# Side-chain changes in an antibody against Rpo5

The target was DNA-directed RNA polymerase subunit Rpo5: MDENKKLNFNPHDHVLVPKHTKISEEEKQKILQQYNVSLKQLPKILRLDPALQNIEVQKGDLIKIERKSPTTNKAVVYRVVV

The starting antibody Fv, numbered sequentially along each chain, was: VH: QVQLQESGPGLVKPSETLSLTCTVSGGPVIGEDYYTGWIRQPPGKGLEWIGSINYGGSTYYNPSLKSRVTISVDTSKNQFSLKMNSMTAADTAVYYCARAKPPNETVGSGIHEYYLDYWGQGTLVTVSS VL: QSALTQPPSVSGAPGQRVAISCTGSSANIGDVFFVHWYQQLPRTAPKLLIYGDDERASGVPDRFSGSQSGTSASLVITGLQPEDEADYFCQSFDVDSEATVFGTGTKVTVL

The predicted pose of the binder on its target:
């Protein structure tokens, strides 16, 4: 069974798709403390989201999403895998 | 203050379609970042979520009912509607509409976490010949 | 699809403490989804009681409190009053069915 043939492109290769990276557990705890929030208060992303198809993730992992903003050059948001 | 009111027939014959309307007044149900939903309660029983629709028209349905339920919104009348096909005696219940508010920012398909901050009074729908 | 499990009933005398459990699974109650609670007085519509695990809705007395641990949540009523006699329902989101789910409901009886 070759399911990879249907998905032979990486969504991260498109200029319109923001960069998604998995945050280490250590960095995750620092980010939660920095923003004074719990995982429940963060936006969610489904484990099977197409933007995550090439990243090994599990429930509770934190995903860093980087996109360029016209006004700030960088915009970073975090979402918790569900 | 937000108020919701269900309207529609109280009696439906078996195999026919239920059609209910929820009219919203006194608040921003037609604003951004809200869902509206339908819940039912058979007499003497618990609550069952039927489905919800957000301001942008995305719908989410209870998987057990999805094949026979349609929820829609008419923003010009500040109303939303429920249609449920193929009614049976097991569908006899009080039907509630409610406003739904996400507890956090929600993004991505399939995620529609919310709580129901305002409920209508409910309308009893009896399925009987 | 799946329901959250609650005891069918609990009871207490006026002034006492009662607790209502809401038991789910890793797909709903846990580290990433909130639990919400509704009070349904006899012959009335449900009303929001607690949202976000532990936040009281407007006008709800502080004798009502919510908490969550593991895959379970709890609603506690202290100083039980006759007007607290009602049905109580928990609610969460279930990621596996992509559905809002309610608990089975608990009748609180004031003796």
């Amino acid at each position: 069974m070759d399911e990879n043939k249907k998905l032979n492109f990486n969504p991260h290769d498109h200029v319109l798709v923001p960069k998604h990276t998995k945050i280490s557990e250590e960095e995750k705890q620092k980010i939660l403390q920095q923003y004074n929030v719990s995982l429940k208060q963060l936006p969610k992303i489904l484990r099977l989201d197409p933007a995550l198809q090439n990243i090994e993730v599990q429930k509770g992992d934190l995903i860093k999403i980087e996109r360029k903003s016209p006004t700030t050059n960088k915009a970073v948001v975090y979402r918790v895998v569900v | 203050q937000v108020q919701l009111q269900e309207s529609g027939p109280g009696l439906v014959k078996p195999s026919e379609t239920l059609s209910l309307t929820c009219t919203v007044s006194g608040g921003p149900v037609i604003g951004e970042d809200y869902y509206t939903g339908w819940i039912r309660q058979p007499p003497g029983k618990g609550l069952e979520w039927i489905g919800s629709i957000n301001y942008g028209g995305s719908t989410y349905y209870n998987p057990s009912l999805k094949s026979r339920v349609t929820i829609s919104v008419d923003t010009s009348k500040n109303q939303f509607s429920l249609k449920m096909n193929s009614m049976t005696a097991a569908d006899t219940a009080v039907y509630y509409c409610a406003r739904a508010k996400p507890p956090n920012e929600t993004v991505g398909s399939g995620i529609h976490e919310y709580y129901l901050d305002y409920w209508g009074q409910g309308t009893l729908v009896t399925v009987s010949s | 699809q799946s329901a959250l499990t609650q005891p069918p009933s609990v009871s207490g005398a006026p002034g006492q403490r009662v607790a209502i459990s809401c038991t789910g699974s890793s797909a709903n109650i846990g580290d990433v989804f909130f639990v919400h609670w509704y009070q349904q007085l006899p012959r009335t519509a449900p009303k929001l009681l607690i949202y976000g695990d532990d936040e009281r809705a407007s006008g709800v007395p502080d004798r009502f409190s919510g908490s969550q641990s593991g895959t379970s949540a709890s609603l506690v009523i202290t100083g039980l009053q006759p007007e607290d006699e009602a049905d109580y329902f928990c609610q969460s989101f279930d990621v596996d069915s992509e559905a809002t789910v309610f608990g089975t409901g608990t009748k609180v009886t004031v003796l």

Every structure and every shift in binding described here was predicted by computation, and none was measured in an experiment.

## The light-chain loops

The first mutant changed light-chain aspartate 53 to tyrosine, and it was expected to be a much weaker binder than the starting design. Asp53, in CDR-L2, had formed a salt bridge with the target's Lys40. Tyrosine is bulky and neutral, so it cannot offer a lysine the same charge pairing. The mutant could not be placed reliably on the target, which makes the lost salt bridge a likely explanation rather than a demonstrated one. Asp53 was kept.

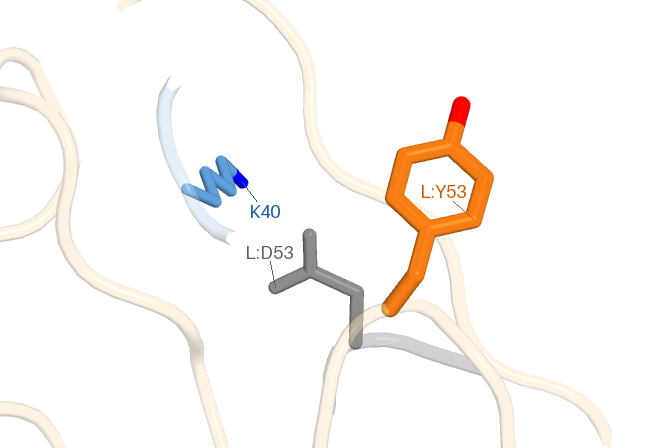
Light-chain aspartate 53 to tyrosine, overlaid on the earlier pose beside target Lys40, with the old side chain in gray, the new one in orange and the target in blue. Here and below, any dashes link polar atoms that lie close in one sampled model; some don't hold up in repeat predictions, and the text doesn't count them.

Changing light-chain valine 95 to methionine was expected to hurt. In CDR-L3, Val95 had rested against the target's Val82. Methionine is also hydrophobic, but it is longer and more flexible, and may have suited that spot less well than a compact branched group. Its own contacts were uncertain because the model gave no dependable pose. The valine stayed.

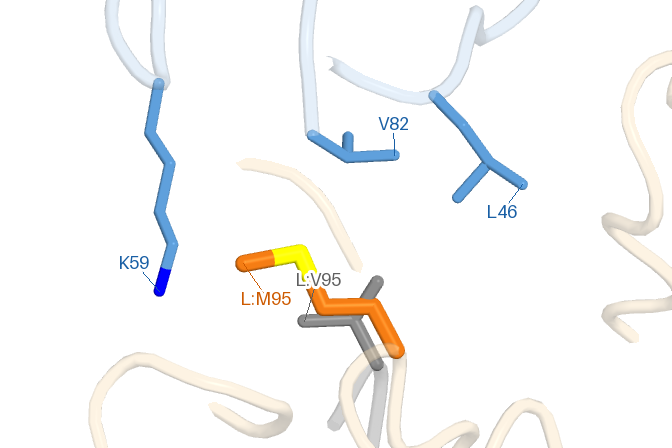
Light-chain valine 95 to methionine, shown with target Leu46, Lys59 and Val82.

With light-chain valine 32 changed to tyrosine, the modelled interface improved. This CDR-L1 valine had lain against the target's Leu39, Val80 and Val82, while its backbone hydrogen-bonded to target Lys44. Tyrosine preserved all of that and reached farther, to target Lys59 and Gly60. The ring probably covered the hydrophobic patch more fully.

Some contacts were lost elsewhere: heavy-chain Val107 stopped packing against target Arg79, and the backbones of light-chain Ser26 and Phe33 gave up hydrogen bonds to target Lys59 and Lys40, respectively. The gain apparently outweighed these losses, and the mutant became the working design, the basis for the next change.

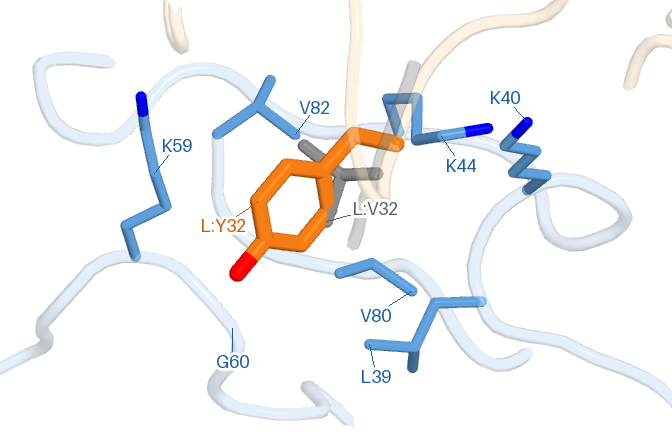
Light-chain valine 32 to tyrosine among target Leu39, Lys59, Gly60, Val80 and Val82.

## The CDR-H3 loop near target Arg79

Heavy-chain valine 107 to glutamate left predicted binding about the same. Both residues hydrogen-bonded to the target's Arg79 through their backbone, and the bond from light-chain Ser26 to target Lys59 reappeared. A glutamate near an arginine might suggest a salt bridge, but none formed. With the contact coming from the main chain, the side chain seemed to matter little, and the change was not adopted.

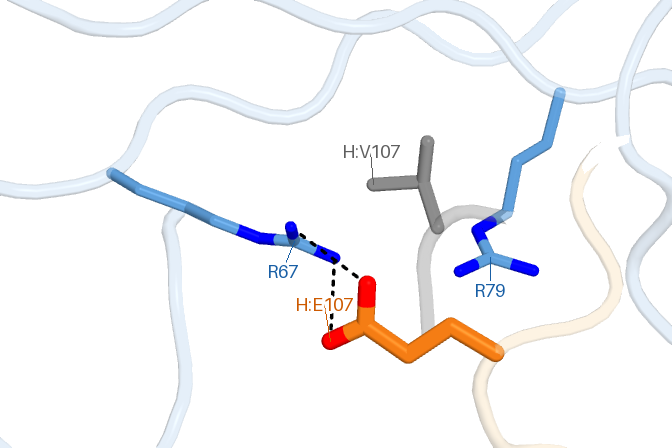
Heavy-chain valine 107 to glutamate near target Arg67 and Arg79, with the old binder overlaid on the new pose.

## CDR-L1 around target Lys40 and Lys44

The mutant with light-chain phenylalanine 33 changed to tyrosine was inferior to the working design by the score. Phe33 had packed against the target's Lys44 and Val82, whereas Tyr33 touched only Val82. The added hydroxyl may have been awkward to accommodate, shifting the ring away from the lysine. Phe33 was retained.

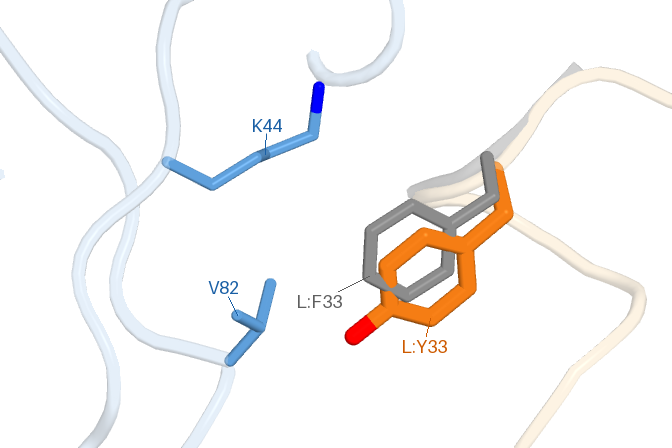
Light-chain phenylalanine 33 to tyrosine beside target Lys44 and Val82.

When light-chain aspartate 31 was changed to serine, the result was expected to be a weaker binder. Either residue only grazed the target's Leu39 and Lys40, so direct contacts did not explain the difference. The negative charge might have favored the nearby lysine from a distance, or aspartate might have helped shape the loop. The working design kept Asp31.

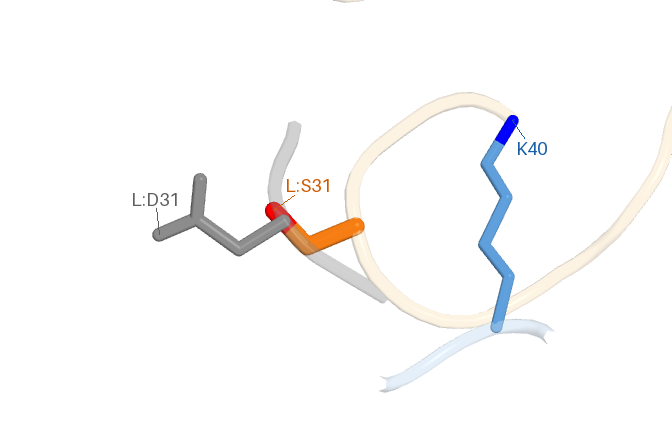
Light-chain aspartate 31 to serine near target Lys40.

The modelled interface deteriorated when light-chain phenylalanine 34 was changed to valine. The ring had spanned the target's Lys40 and Gln41, while the shorter valine reached only Lys40. Heavy-chain Asn104 picked up a contact with target Leu42, but this evidently did not compensate. A broad aromatic face can lie along the hydrocarbon part of a lysine, and valine probably offered too little of that surface. The change was discarded.

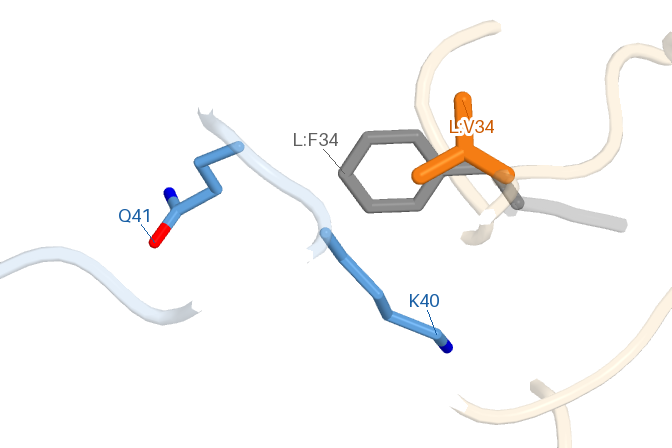
Light-chain phenylalanine 34 to valine next to target Lys40 and Gln41.

## CDR-H3 along the target strand

Changing heavy-chain glycine 110 to aspartate was expected to help. The glycine had made no lasting contact with the target. Asp110 formed a backbone-to-backbone hydrogen bond with target Lys44, packed against target Ile45 and Leu46, and hydrogen-bonded to the backbone of Leu46. Other parts of the binder engaged too: heavy-chain Glu105 paired its backbone with that of target Gln41, heavy-chain Ser109 settled against target Pro43, and light-chain Ser26 regained its bond to target Lys59.

Glycine leaves a loop very flexible, so replacing it may have steadied CDR-H3 against the target's strand. The new negative charge sat close to target Asp49, a potential repulsion that the added contacts seemed to outweigh. Asp110 joined light-chain Tyr32 in the working design.

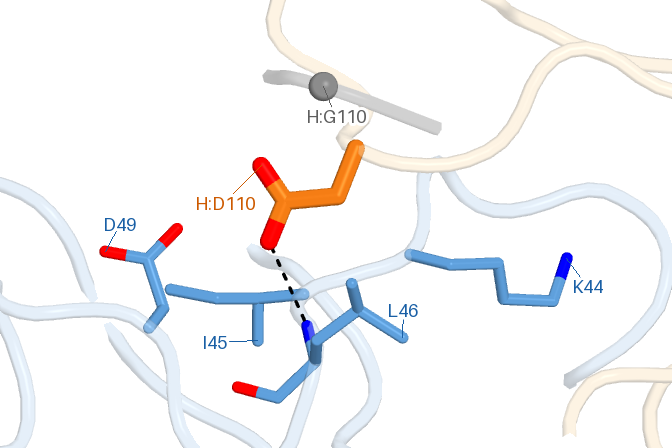
Heavy-chain glycine 110 to aspartate alongside target Lys44, Ile45, Leu46 and Asp49.

Heavy-chain isoleucine 111 to leucine was expected neither to help nor to hurt. Both side chains lay against the target's Lys44 and Leu46. They have the same size and similar hydrophobicity, and this site appeared indifferent to where the branch fell. Ile111 remained.

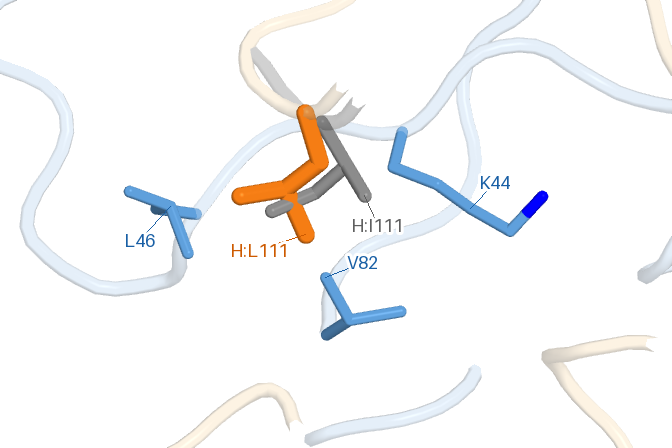
Heavy-chain isoleucine 111 to leucine, shown with target Lys44, Leu46 and Val82.

The change of heavy-chain serine 109 to valine produced a mutant that was far inferior by the score. Ser109 had packed against the target's Pro43 and hydrogen-bonded to the backbone of target Lys44. Valine, whose side chain cannot form hydrogen bonds, did neither and merely brushed target Arg79.

Its neighbors were affected as well. Heavy-chain Gly108 lost its backbone bond to Arg79, and heavy-chain Asp110 lost both its backbone pairing with Lys44 and its packing against target Ile45. This suggested that a small polar residue at 109 helped hold the whole stretch in place. The serine was kept.

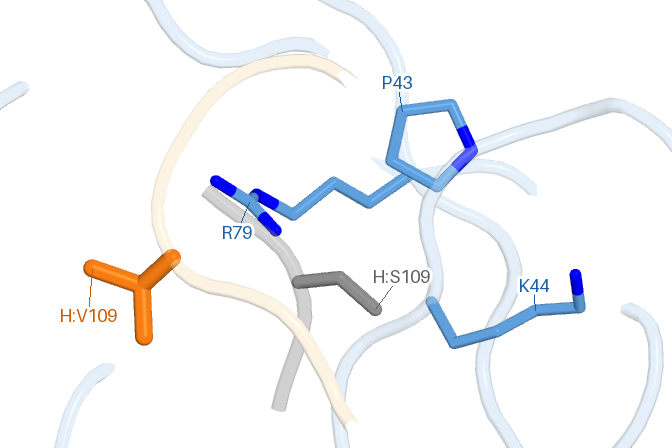
Heavy-chain serine 109 to valine near target Pro43, Lys44 and Arg79.

## CDR-L1 and CDR-H1

Light-chain phenylalanine 34 to methionine gave what was expected to be a weaker binder. In the working design at this stage, Phe34 packed only against the target's Lys40, while methionine reached both Lys40 and Gln41. Touching more residues was therefore no guarantee of a better result. Taken with the valine mutant, this pointed to the flat, rigid ring as the useful feature, and Phe34 stayed.

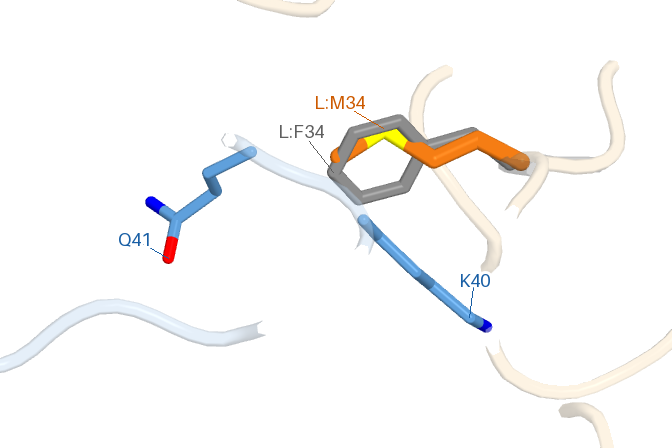
Light-chain phenylalanine 34 to methionine beside target Lys40 and Gln41.

The modelled interface was essentially unaffected by heavy-chain tyrosine 35 to serine. Neither residue at this CDR-H1 position made a consistent contact with the target, which probably explains why removing a large ring mattered so little. The change was not carried forward.

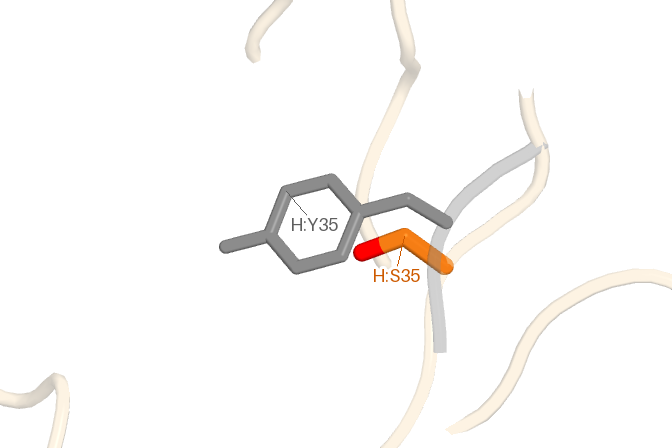
Heavy-chain tyrosine 35 to serine, with no target residue close enough to be drawn.

Light-chain tyrosine 32 to serine was expected to hurt. Tyr32 had covered the target's Leu39, Lys59, Gly60, Val80 and Val82 and made a backbone hydrogen bond to target Lys44. Serine lost these interactions and only skimmed target Lys40, Lys44 and Val82. Heavy-chain Ile111 gained a contact with Val82, but much of the hydrophobic patch was presumably left uncovered. A hydroxyl without the ring was not enough, and the tyrosine was retained.

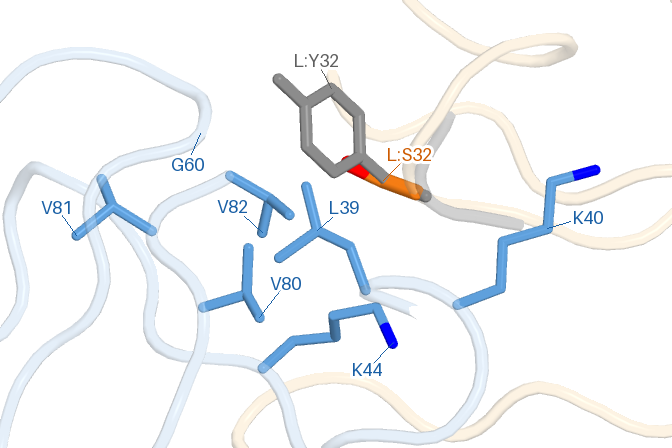
Light-chain tyrosine 32 to serine, shown with target Leu39, Lys40, Lys44, Val80 and Val82.

With light-chain tyrosine 32 changed to tryptophan, the modelled interface deteriorated. Tryptophan touched the same target residues as tyrosine and kept the backbone bond to target Lys44, so the contacts alone gave no reason. Its larger ring system may have fitted less comfortably. Since valine and serine had also fared worse than tyrosine, the site seemed to favor a particular size and shape. Tyr32 remained in the working design.

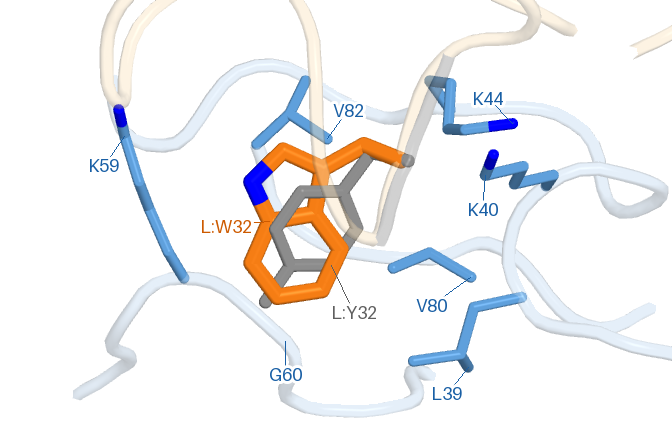
Light-chain tyrosine 32 to tryptophan among target Leu39, Lys59, Gly60, Val80 and Val82.

## The target segment from Lys40 to Lys44

Heavy-chain serine 109 to aspartate was level with the working design by the score. Like serine, aspartate packed against the target's Pro43 and hydrogen-bonded to the backbone of target Lys44, although heavy-chain Asn104 lost its bond to the backbone of target Lys40. Set beside the valine mutant, this supported the inference that position 109 needed a small side chain capable of hydrogen bonding. Aspartate offered no advantage, so Ser109 stayed.

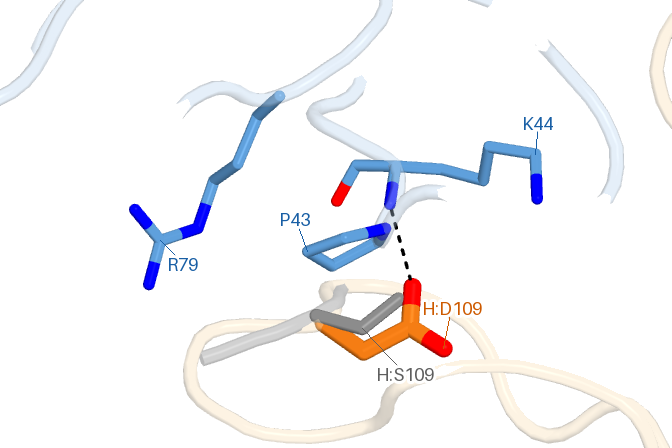
Heavy-chain serine 109 to aspartate near target Pro43, Lys44 and Arg79.

Changing light-chain phenylalanine 34 to proline was expected to hurt severely. The packing against the target's Lys40 vanished, and proline made no stable contact of its own. Light-chain Phe33 also came away from target Lys44, and heavy-chain Glu105 lost its backbone pairing with target Gln41. A salt bridge gained between heavy-chain Glu113 and Lys44 did not rescue the mutant. Besides removing the aromatic ring, proline restricts the backbone and may have distorted CDR-L1, which would explain a larger penalty than valine or methionine incurred. The change was rejected.

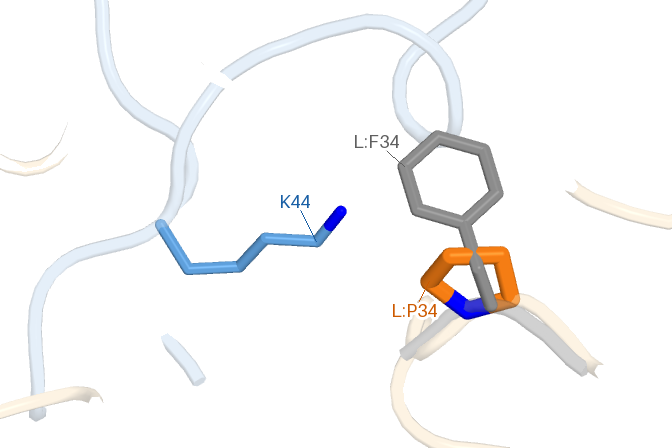
Light-chain phenylalanine 34 to proline near target Lys44, with the old binder overlaid on the new pose.

For heavy-chain glutamate 105 to phenylalanine, the mutant was expected to bind about as well as the working design. Both residues paired their backbone with that of the target's Gln41 and rested against target Pro43. The ring added packing against Gln41 without a clear benefit. That such different side chains performed alike suggested that the main chain did most of the work here, and Glu105 was left in place.

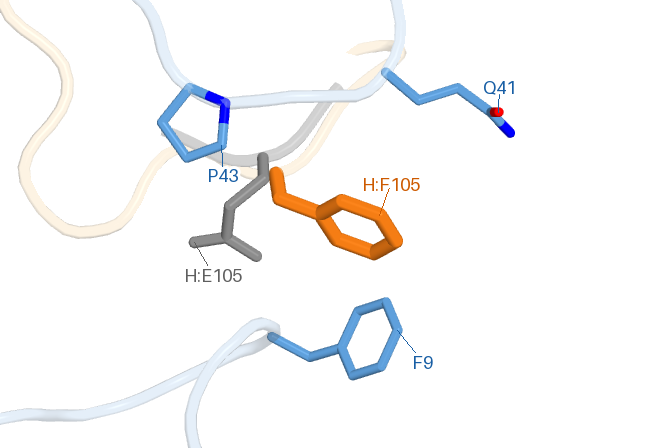
Heavy-chain glutamate 105 to phenylalanine near target Phe9, Gln41 and Pro43, with the old binder overlaid on the new pose.

## What the target wants from a binder

The best design overall carried light-chain valine 32 to tyrosine and heavy-chain glycine 110 to aspartate. It was expected to be a much stronger binder than the starting antibody, although its modelled interface was only moderately confident.

Its sequence was: VH: QVQLQESGPGLVKPSETLSLTCTVSGGPVIGEDYYTGWIRQPPGKGLEWIGSINYGGSTYYNPSLKSRVTISVDTSKNQFSLKMNSMTAADTAVYYCARAKPPNETVGSDIHEYYLDYWGQGTLVTVSS VL: QSALTQPPSVSGAPGQRVAISCTGSSANIGDYFFVHWYQQLPRTAPKLLIYGDDERASGVPDRFSGSQSGTSASLVITGLQPEDEADYFCQSFDVDSEATVFGTGTKVTVL

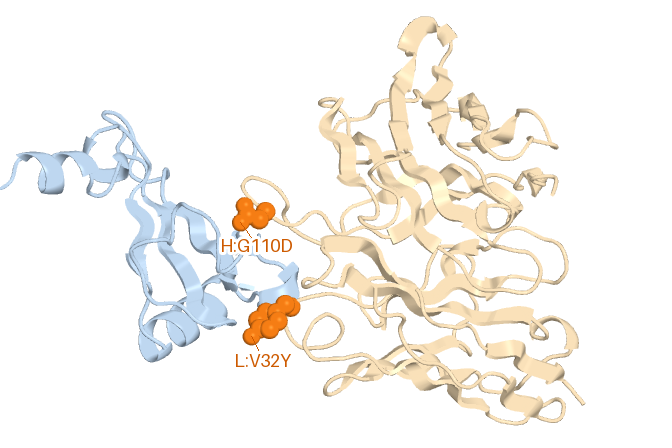
The final complex, with the target in pale blue, the binder in pale orange and the side chains that differ from the start as orange spheres.

On the light chain, the predictions favored tyrosine at 32 to cover the target's Leu39, Val80 and Val82 and extend to Lys59 and Gly60. They preferred phenylalanine at 33 and 34, against target Lys44 and Lys40, and a compact valine at 95 against target Val82. Aspartate was favored at 53, where it paired with Lys40, and at 31, where the reason was less clear.

On the heavy chain, the predictions favored a CDR-H3 loop hydrogen-bonded to the target's backbone between Lys40 and Leu46. That meant serine or aspartate at 109, aspartate rather than glycine at 110, and isoleucine or leucine at 111. Positions 105 and 107, which hydrogen-bonded through their own backbone, tolerated the very different side chains tried, as did position 35 away from the interface.

The changes most disfavored by the predictions were tyrosine in place of the salt-bridging light-chain Asp53, valine in place of the polar heavy-chain Ser109, and proline at light-chain 34. Extra bulk alone was no reliable gain: the modelled interface improved where a new side chain reached more of the target while also fitting the surface it met.